Mutating a nanobody against a Prevotella methyltransferase domain

The starting design was a 126-residue nanobody that rested all three of its binding loops, the CDRs, on a largely helical patch of its target, the release factor glutamine methyltransferase N-terminal domain-containing protein from Prevotella sp. All structures and outcomes here are a model's predictions, plausible but never measured.

Target sequence: MKYETLWHRLTGIYDTDEAKAIVRWMLDVRFGLSLTDIVCGKIDEMSETEQSELEAMMQRLEKAEPVQYVVGIAEFCGRTFHVEPGVLIPRPETGELCRWIVESIAVGTGAGV

Starting binder: DVQLVESGGGLVQAGGSLRVSCAASGRTFILFAMGWFRQAPGKEREFVAAITFLAGSTYYADSVKGRFTISRDSAKNTVYLQMNSLKPEDTAVYYCAAELTFRKETPGRTEAVDYWGQGTQVTVSS

The two are predicted to dock like this:
């Protein structure tokens, strides 16, 4: 379980500082764990389901899948969305993110048939 | 999808300074790193500098270390390259580049770049 063990698994692919940042960002965005939470050992207090999900995400990262795609889920405007490879929702200002998402989903060819 | 637009190129005398900018637009949240390559006439495109978005790490080609500084304004989705102590051999088209992963084996490889800008000319006269 430890934060150090998690990012060490990625140092074959990424420089050490990048591996640390990837895991920390994933723990924050997907599981809501702050740096303080990580230092306090909160990763060990995650449910069995959450730890199983973390392990699955780590295996995807070990295959060099971009962390933006591995996280996959973003919360904005009080909603949770699932994103696919090629589409990632970063954490900009909430209002701007909400508008961007709506515009991106609503964009079509407009050609119809 | 993602568009990169460079600006700030121009003519400058040797020893002078210039700052080029790259504004990213579109689905910029997918980007993991941005940076700069340059291409002089008759030469291959070469790496100049890069910055990563999570760790904030910076990388430089040996030929520009100590003279060039890359920085980022995340609020504006903009990356800057401050070029000091310019030499005639710095004359090139400077291309903004963006990457989804920035793996350690790929810094400086054009094949790892996912998005390119159109380029901005920097000319250093003696």
């Amino acid at each position: 379980m430890k934060y150090e063990t998690l990012w060490h698994r990625l140092t074959g692919i990424y420089d050490t500082d990048e591996a640390k940042a990837i895991v920390r960002w994933m723990l924050d965005v997907r599981f809501g764990l702050s740096l303080t939470d990580i230092v306090c050992g909160k990763i060990d207090e995650m449910s069995e389901t959450e730890q199983s999900e973390l392990e699955a995400m780590m295996q995807r990262l070990e295959k060099a899948e971009p962390v933006q795609y591995v996280v996959g889920i973003a919360e904005f405007c009080g909603r949770t969305f699932h994103v696919e490879p090629g589409v990632l929702i970063p954490r900009p200002e909430t209002g701007e993110l909400c508008r961007w998402i709506v515009e991106s989903i609503a964009v079509g060819t407009g050609a119809g048939v | 999808d993602v568009q990169l637009v460079e600006s700030g190129g121009g003519l400058v005398q040797a020893g002078g300074s210039l700052r080029v900018s790259c504004a990213a637009s579109g689905r910029t949240f997918i980007l993991f790193a941005m940076g700069w390559f340059r291409q002089a006439p008759g030469k291959e495109r070469e790496f100049v500098a890069a910055i990563t978005f999570l760790a904030g790490s910076t990388y430089y080609a040996d030929s520009v270390k100590g003279r060039f500084t890359i920085s980022r304004d995340s609020a504006k989705n903009t990356v800057y390259l401050q070029m000091n102590s310019l030499k005639p051999e710095d004359t090139a088209v400077y291309y903004c580049a963006a990457e989804l992963t920035f793996r350690k084996e790929t810094p400086g490889r054009t094949e790892a770049v996912d998005y390119w800008g159109q380029g901005t000319q920097v000319t250093v006269s003696s």

With each chain numbered sequentially, the binder's CDR1 hydrogen-bonded to target Gln68 through the backbone of Ile30. In CDR2, Thr52 and Ser57 hydrogen-bonded to target Glu18 and Tyr59 to target Asp15, while Leu54 covered a nonpolar patch. CDR3 lay against target Thr11 to Tyr14, Ala64, Pro66 and Tyr69. Each new design was made from the best so far, called the template, and compared with it.

The first design combined F29L and A55G. Binder Phe29 grazed target Gln68 and Pro90, and Ala55 rested on target Asp17 and Glu18. Edited this way, the binder was predicted to bind far less strongly. It could not be placed reliably, perhaps because glycine removed a packing methyl group and loosened CDR2.

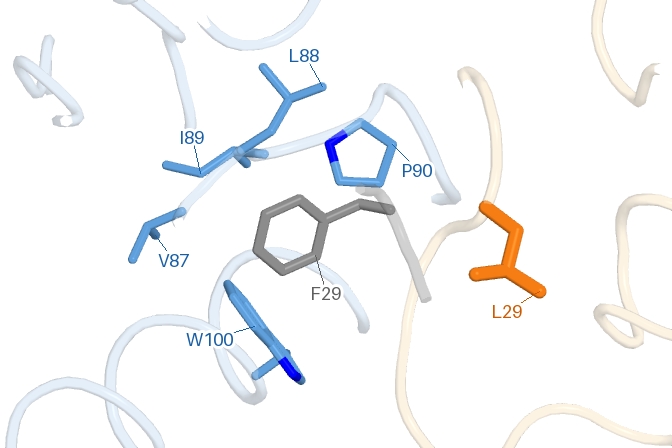
F29L overlaid on the template's pose near target Ile89 and Pro90, with the old side chain gray, the new one orange and target residues blue. Dashes in these pictures mark polar contacts in a single prediction; only those that persist from model to model count as bonds in the text.

Next came F32L and L54K. Binder Phe32 touched target Ile22 and Val67, and Leu54 covered target Ala21, Ile22 and Trp25. The variant was modelled as a much weaker binder than the template. No dependable pose emerged; a lysine charge on that nonpolar patch was a plausible cause.

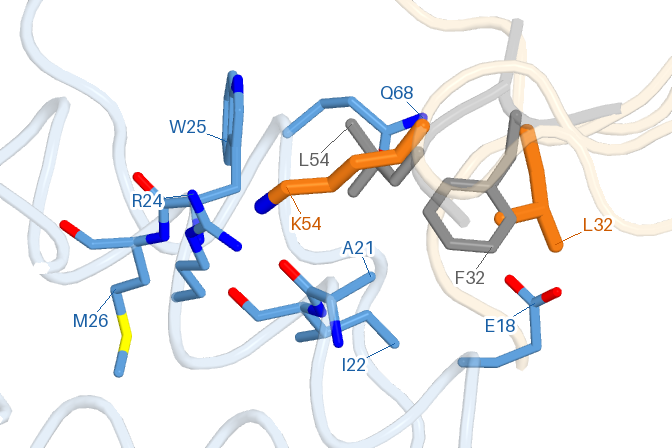
F32L and L54K overlaid on the template's pose near target Ala21, Ile22 and Trp25.

F29Y and F102D changed two lightly engaged binder residues: Phe29, by target Gln68 and Pro90, and Phe102, by target Tyr14. Engineered into the template, they greatly loosened predicted binding. The pose became uncertain, which such faint original contacts did little to explain.

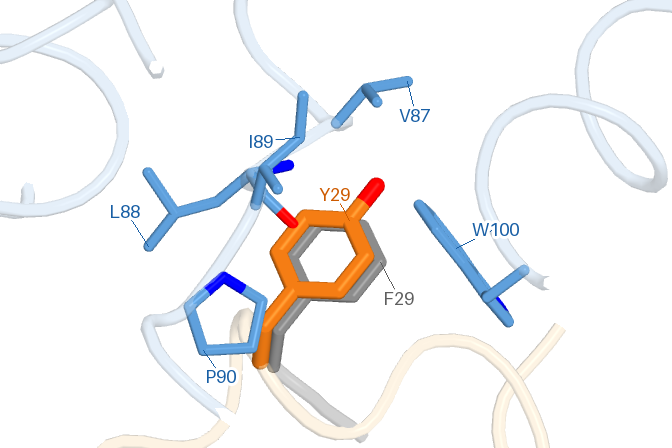
F29Y overlaid on the template's pose near target Ile89 and Pro90.

T52N and T101S replaced binder Thr52, hydrogen-bonded to target Glu18, and Thr101, which lay against target Pro66. Computed affinity was far lower than the template's, with no reliable placement. Asparagine can also donate a hydrogen bond, but its different reach may have suited the glutamate poorly, while serine lacks threonine's packing methyl.

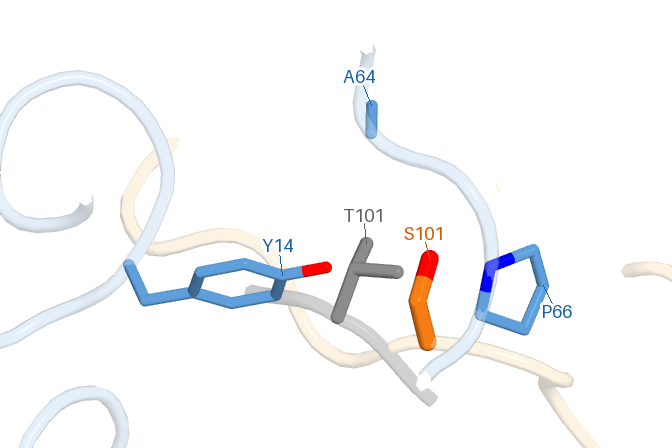
T101S beside target Tyr14, Ala64 and Pro66.

L54G and T101L altered binder Leu54, on the patch around target Ile22, and Thr101, on target Pro66. Relative to the template, they sharply weakened the modelled association. The binder found no convincing position, probably in part because glycine left nothing to cover the patch.

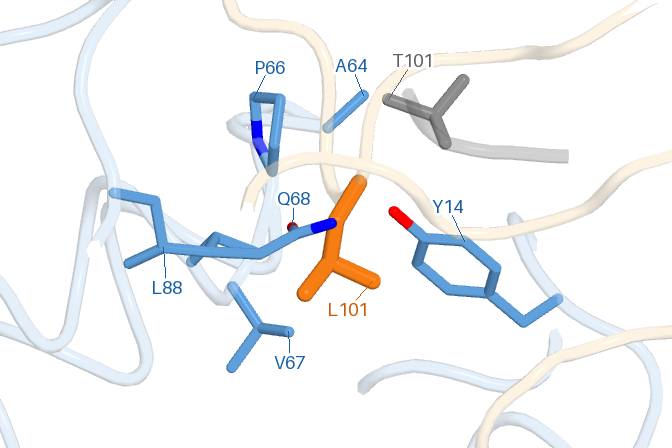
T101L overlaid on the template's pose near target Tyr14 and Pro66.

A55G and T101G removed the side chains of binder Ala55, against target Asp17 and Glu18, and Thr101, against target Pro66. With both, predicted binding weakened greatly and the pose was unresolved. Glycines in two loops may have cost both packing and rigidity.

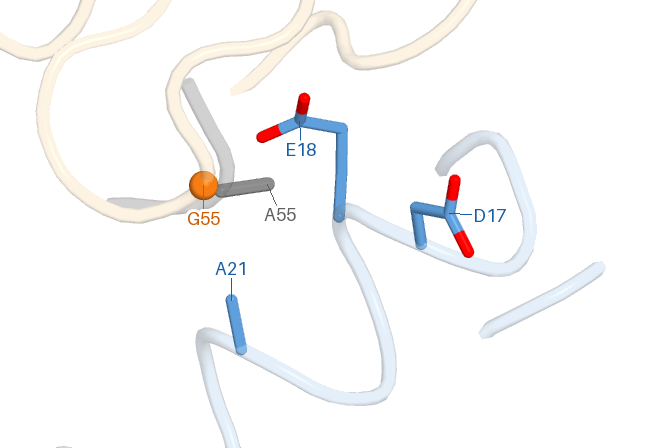
A55G overlaid on the template's pose near target Asp17, Glu18 and Ala21.

A55R changed the same alanine, while R103V replaced binder Arg103, which lay along target Ile13, Tyr14 and Ala64. So edited, the binder was expected to bind far less strongly. No trustworthy pose was found. Despite the acidic neighbours, arginine may have been too large for position 55, and valine too short for 103.

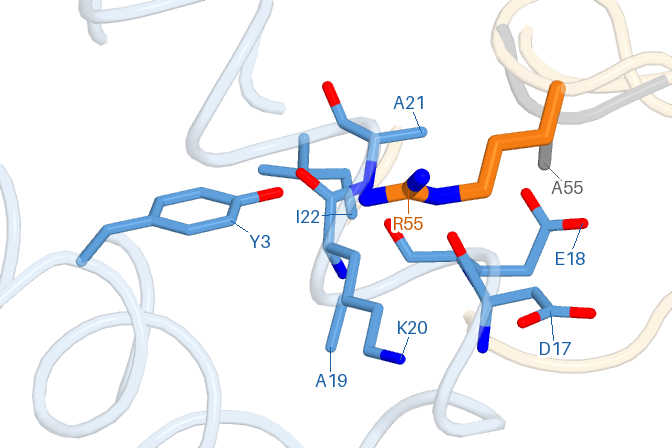
A55R overlaid on the template's pose near target Asp17, Glu18 and Ala21.

G26V and I30F both fell in CDR1, where Gly26 had no lasting target contact and the Ile30 backbone bonded to target Gln68. This variant was a weaker predicted binder than the template. The pose shifted and neither new residue held a contact, suggesting that side-chain changes can displace even a bond made by backbone.

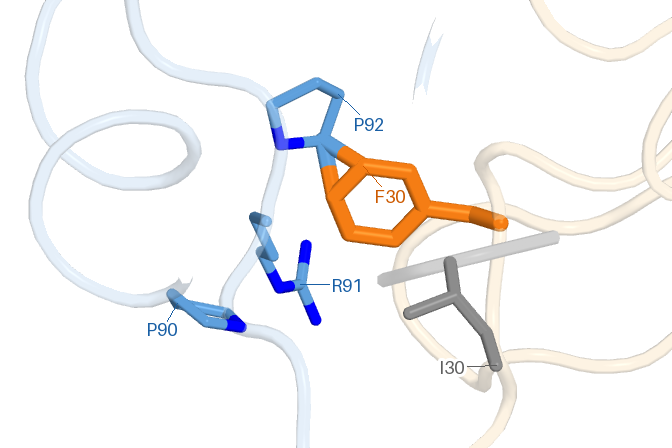
I30F near target Pro90, Arg91 and Pro92, with the template laid onto the new pose.

L100P and T101N changed binder Leu100, against target Tyr69, and Thr101, against target Pro66. Built into the template, they loosened modelled binding. In a shifted pose, Pro100 made no steady contact and Asn101 only brushed target Pro66. Binder Phe32 gained target Tyr14, but Ile30 lost its bond to target Gln68, Leu54 left target Ala21, and Arg103 left target Ile13. Proline's constrained backbone may have reshaped CDR3.

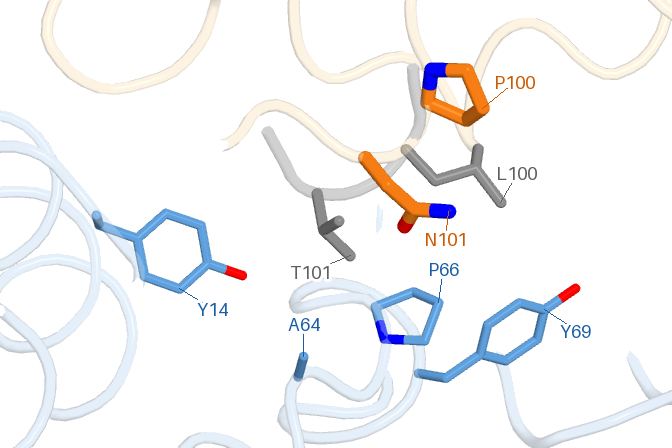
L100P and T101N beside target Pro66 and Tyr69.

F32R and T52E replaced binder Phe32, on target Ile22 and Val67, and Thr52, bonded to target Glu18. Predicted affinity fell far below the template's, and no pose was dependable. Both charges looked mismatched: arginine faced nonpolar residues, and glutamate faced another glutamate.

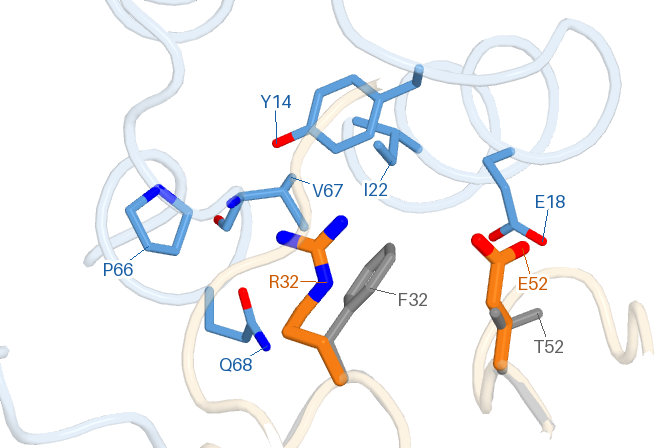
F32R and T52E overlaid on the template's pose near target Glu18, Ile22 and Val67.

R103N and E105P changed binder Arg103, along target Ile13, Tyr14 and Ala64, and Glu105, which had no steady partner. The computed association was weaker than the template's, and the placement was unclear. Arginine's long chain can pack like a hydrocarbon, so shortening it may have mattered, as may proline's backbone restriction.

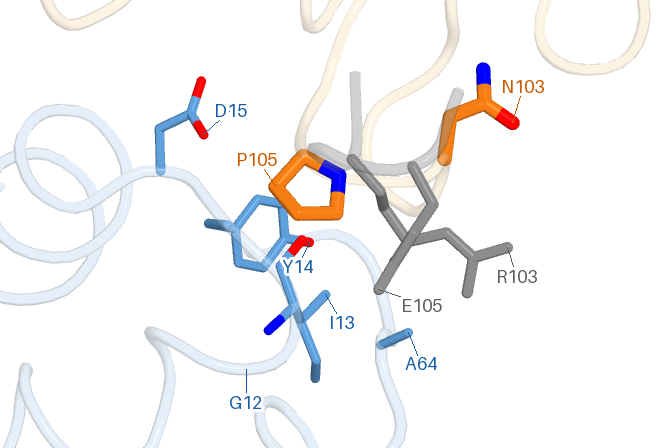
R103N and E105P overlaid on the template's pose near target Ile13, Tyr14 and Ala64.

F102V and P107I replaced binder Phe102, which grazed target Tyr14, and Pro107, which made no lasting contact. With these mutations, predicted binding improved, and the design became the template. Val102 still only grazed target Tyr14, and Ile107 brushed target Asp15, but the pose shifted. Binder Phe32 traded target Ile22 for Trp25 and Gln68, binder Thr101 moved from target Pro66 to Tyr14, and binder Ser57 lost its bond to target Glu18. The benefit probably came from this reseating, since the new side chains touched so little.

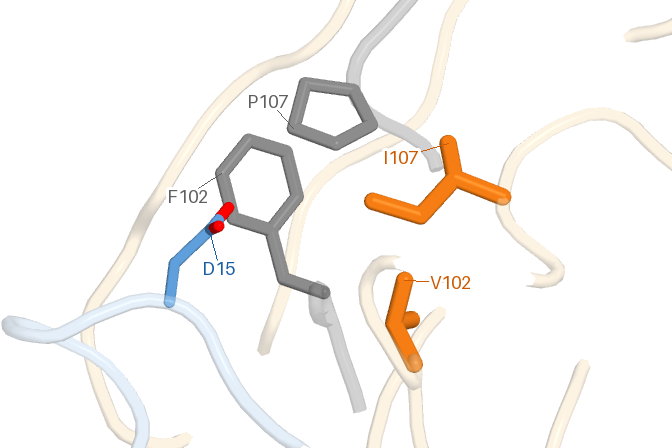
F102V and P107I with target Asp15.

F32D and L100F followed. Binder Phe32 now touched target Trp25, Val67 and Gln68, while Leu100 rested on target Pro66 and Tyr69 and bonded to Gln68 through its backbone. The edited binder was predicted to bind less strongly. Asp32 merely skimmed target Gln68, and Phe100 held no contact. As the pose shifted, the binder's Ser57 bond returned but its Ile30 bond broke, among other changes. Aspartate likely suited the largely nonpolar site poorly, and the ring may not have fitted where leucine had.

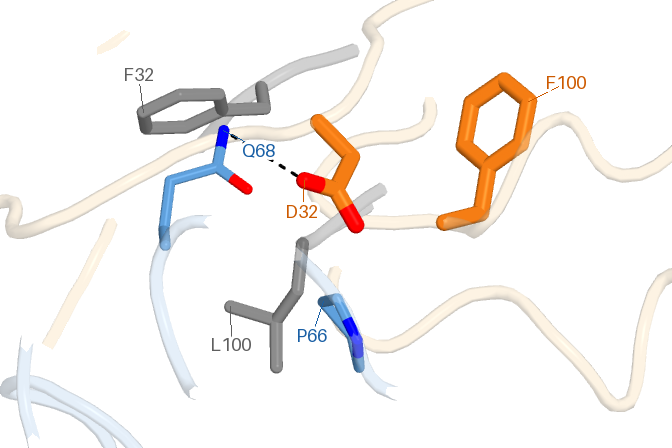
F32D and L100F near target Pro66 and Gln68, with the template laid onto the new pose.

A55K and K104Y changed binder Ala55, on target Asp17 and Glu18, and Lys104, which lay along target Gly12 to Tyr14 and hydrogen-bonded to the backbones of target Thr11 and Ile13. The variant was computed to be a far weaker binder than the template, with no credible pose. Lysine may have crowded position 55, and tyrosine probably could not reproduce the bond to target Thr11.

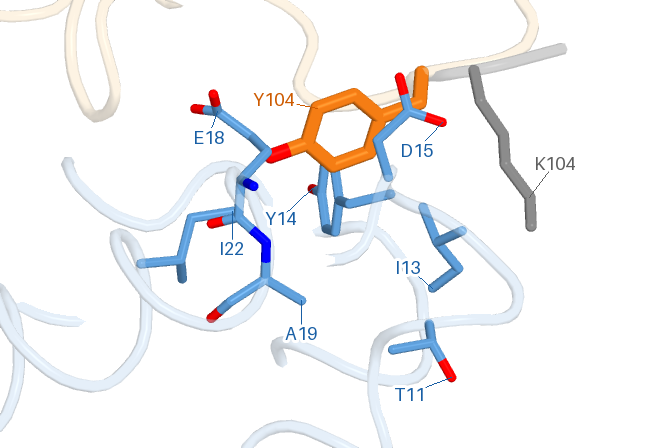
K104Y overlaid on the template's pose near target Thr11, Ile13 and Tyr14.

G26W and K104T paired a mutation at the binder's unengaged Gly26 with another at that same lysine. Introduced into the template, they greatly loosened predicted binding. The pose shifted, Trp26 reached target Arg91 and Pro92, and binder Phe32 left target Trp25. Thr104 bonded to target Ile13 but lacked lysine's packing and its bond to target Thr11, losses the new peripheral contacts apparently could not repay.

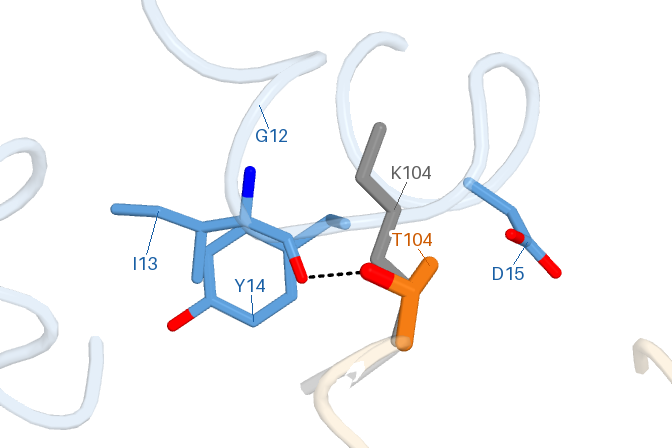
K104T near target Gly12 to Asp15, with the template laid onto the new pose.

L54N and L100M replaced two binder leucines: Leu54, over target Ala21, Ile22 and Trp25, and Leu100, against target Pro66, Gln68 and Tyr69. Modelled affinity was far lower than the template's, and the binder could not be placed with confidence. Like lysine and glycine before it, asparagine was probably a poor cover for the nonpolar patch, though methionine may have contributed.

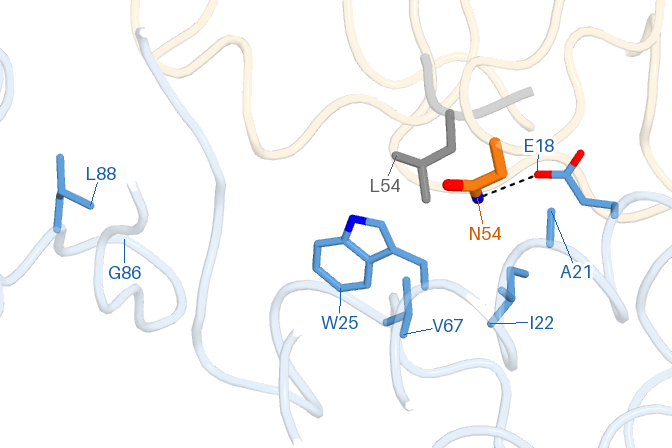
L54N beside target Ala21, Ile22 and Trp25.

G26W was then combined with Y59H; binder Tyr59 both touched and hydrogen-bonded to target Asp15. Relative to the template, the pair greatly weakened the predicted association. The binder adopted a different pose, with Trp26 unengaged and His59 scarcely reaching target Asp15. Histidine may have been too short, though the bulky tryptophan could also have been responsible.

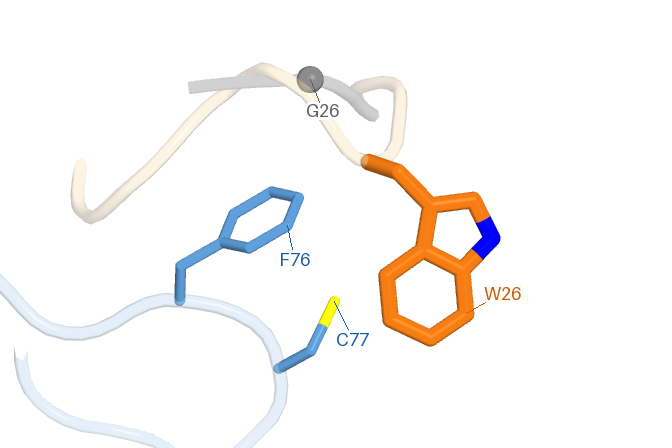
G26W near target Phe76 and Cys77, with the template laid onto the new pose.

G26N and F29S changed binder Gly26, still without a partner, and Phe29, which now grazed target Ile73 and Ile105. With both, computed binding weakened. Neither new residue held a contact. In the shifted pose, binder Ile30 settled against target Gln68, Thr101 moved from target Tyr14 to Pro66, and Tyr59 lost its packing against target Asp15. These small exchanges did not clearly explain the loss.

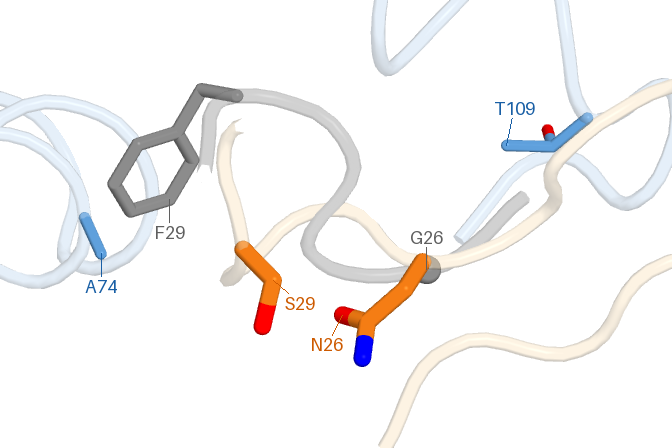
G26N and F29S near target Ala74 and Thr109, with the template laid onto the new pose.

F32L and E99G replaced binder Phe32, on target Trp25, Val67 and Gln68, and Glu99, a CDR3 residue with no lasting contact. Edited this way, the binder was predicted to bind more strongly, and it became the template. Leu32 rested only on target Gln68, and Gly99 stayed unengaged. As the pose shifted, binder Ser57 regained its bond to target Glu18 and Lys104 reached target Asp15, while Tyr59 lost its packing against target Asp15 and Thr101 against target Tyr14. The smaller residues may have let the loops settle better, but neither could be credited alone. The result also suggested that L54K was the likelier problem when F32L was first tried.

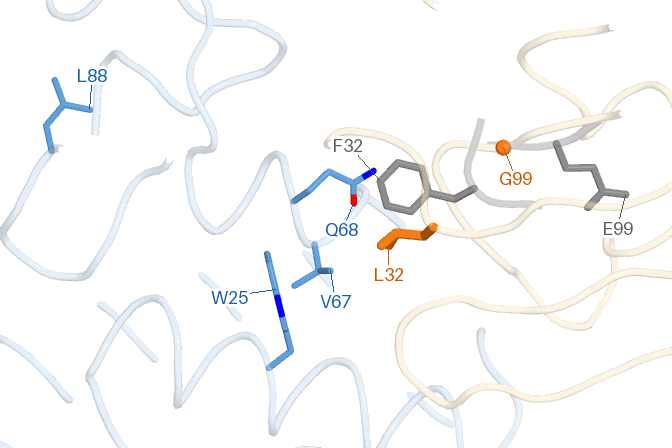
F32L and E99G near target Trp25, Val67 and Gln68.

That design, carrying F32L, E99G, F102V and P107I, was the best overall. It was predicted to bind far better than the start, with a confidently modelled interface.

Final binder: DVQLVESGGGLVQAGGSLRVSCAASGRTFILLAMGWFRQAPGKEREFVAAITFLAGSTYYADSVKGRFTISRDSAKNTVYLQMNSLKPEDTAVYYCAAGLTVRKETIGRTEAVDYWGQGTQVTVSS

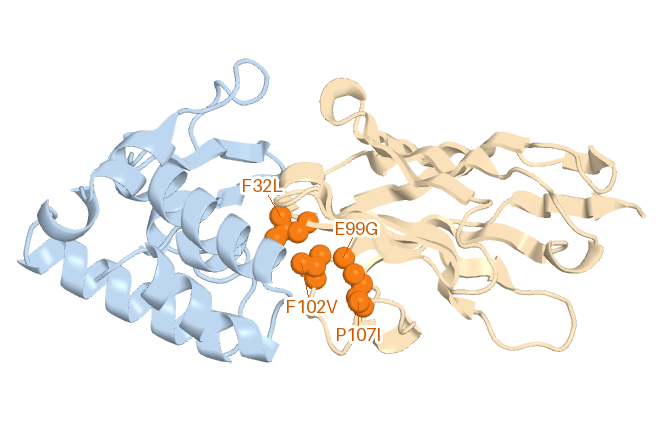
The whole final complex, with the target pale blue, the binder pale orange and the side chains that differ from the start as orange spheres.

Against this target, the predictions favored a binder with hydroxyl groups at positions 52, 57 and 59 to meet the acidic target Glu18 and Asp15, a nonpolar leucine at 54 over target Ile22 and Trp25, and a small alanine at 55. They favored keeping binder Ile30 and Leu100, whose backbones bonded to target Gln68, and Thr101, which ended up against target Pro66 and hydrogen-bonded to target Tyr14. Long side chains suited the stretch around target Ile13, where binder Arg103 and Lys104 lay and the lysine bonded to the target's backbone. Position 32 accepted a nonpolar leucine or phenylalanine.

Because mutations always came in pairs, these preferences remained inferences. The predictions argued against charges at 32, 52 or 54, glycine or long side chains at 55, shorter residues at 103 or 104, and replacing Gly26 or Phe29. Both predicted gains came from designs that left the hydrogen-bonding residues in place, traded a phenylalanine for a smaller aliphatic side chain, and changed a CDR3 residue with no lasting hold on the target.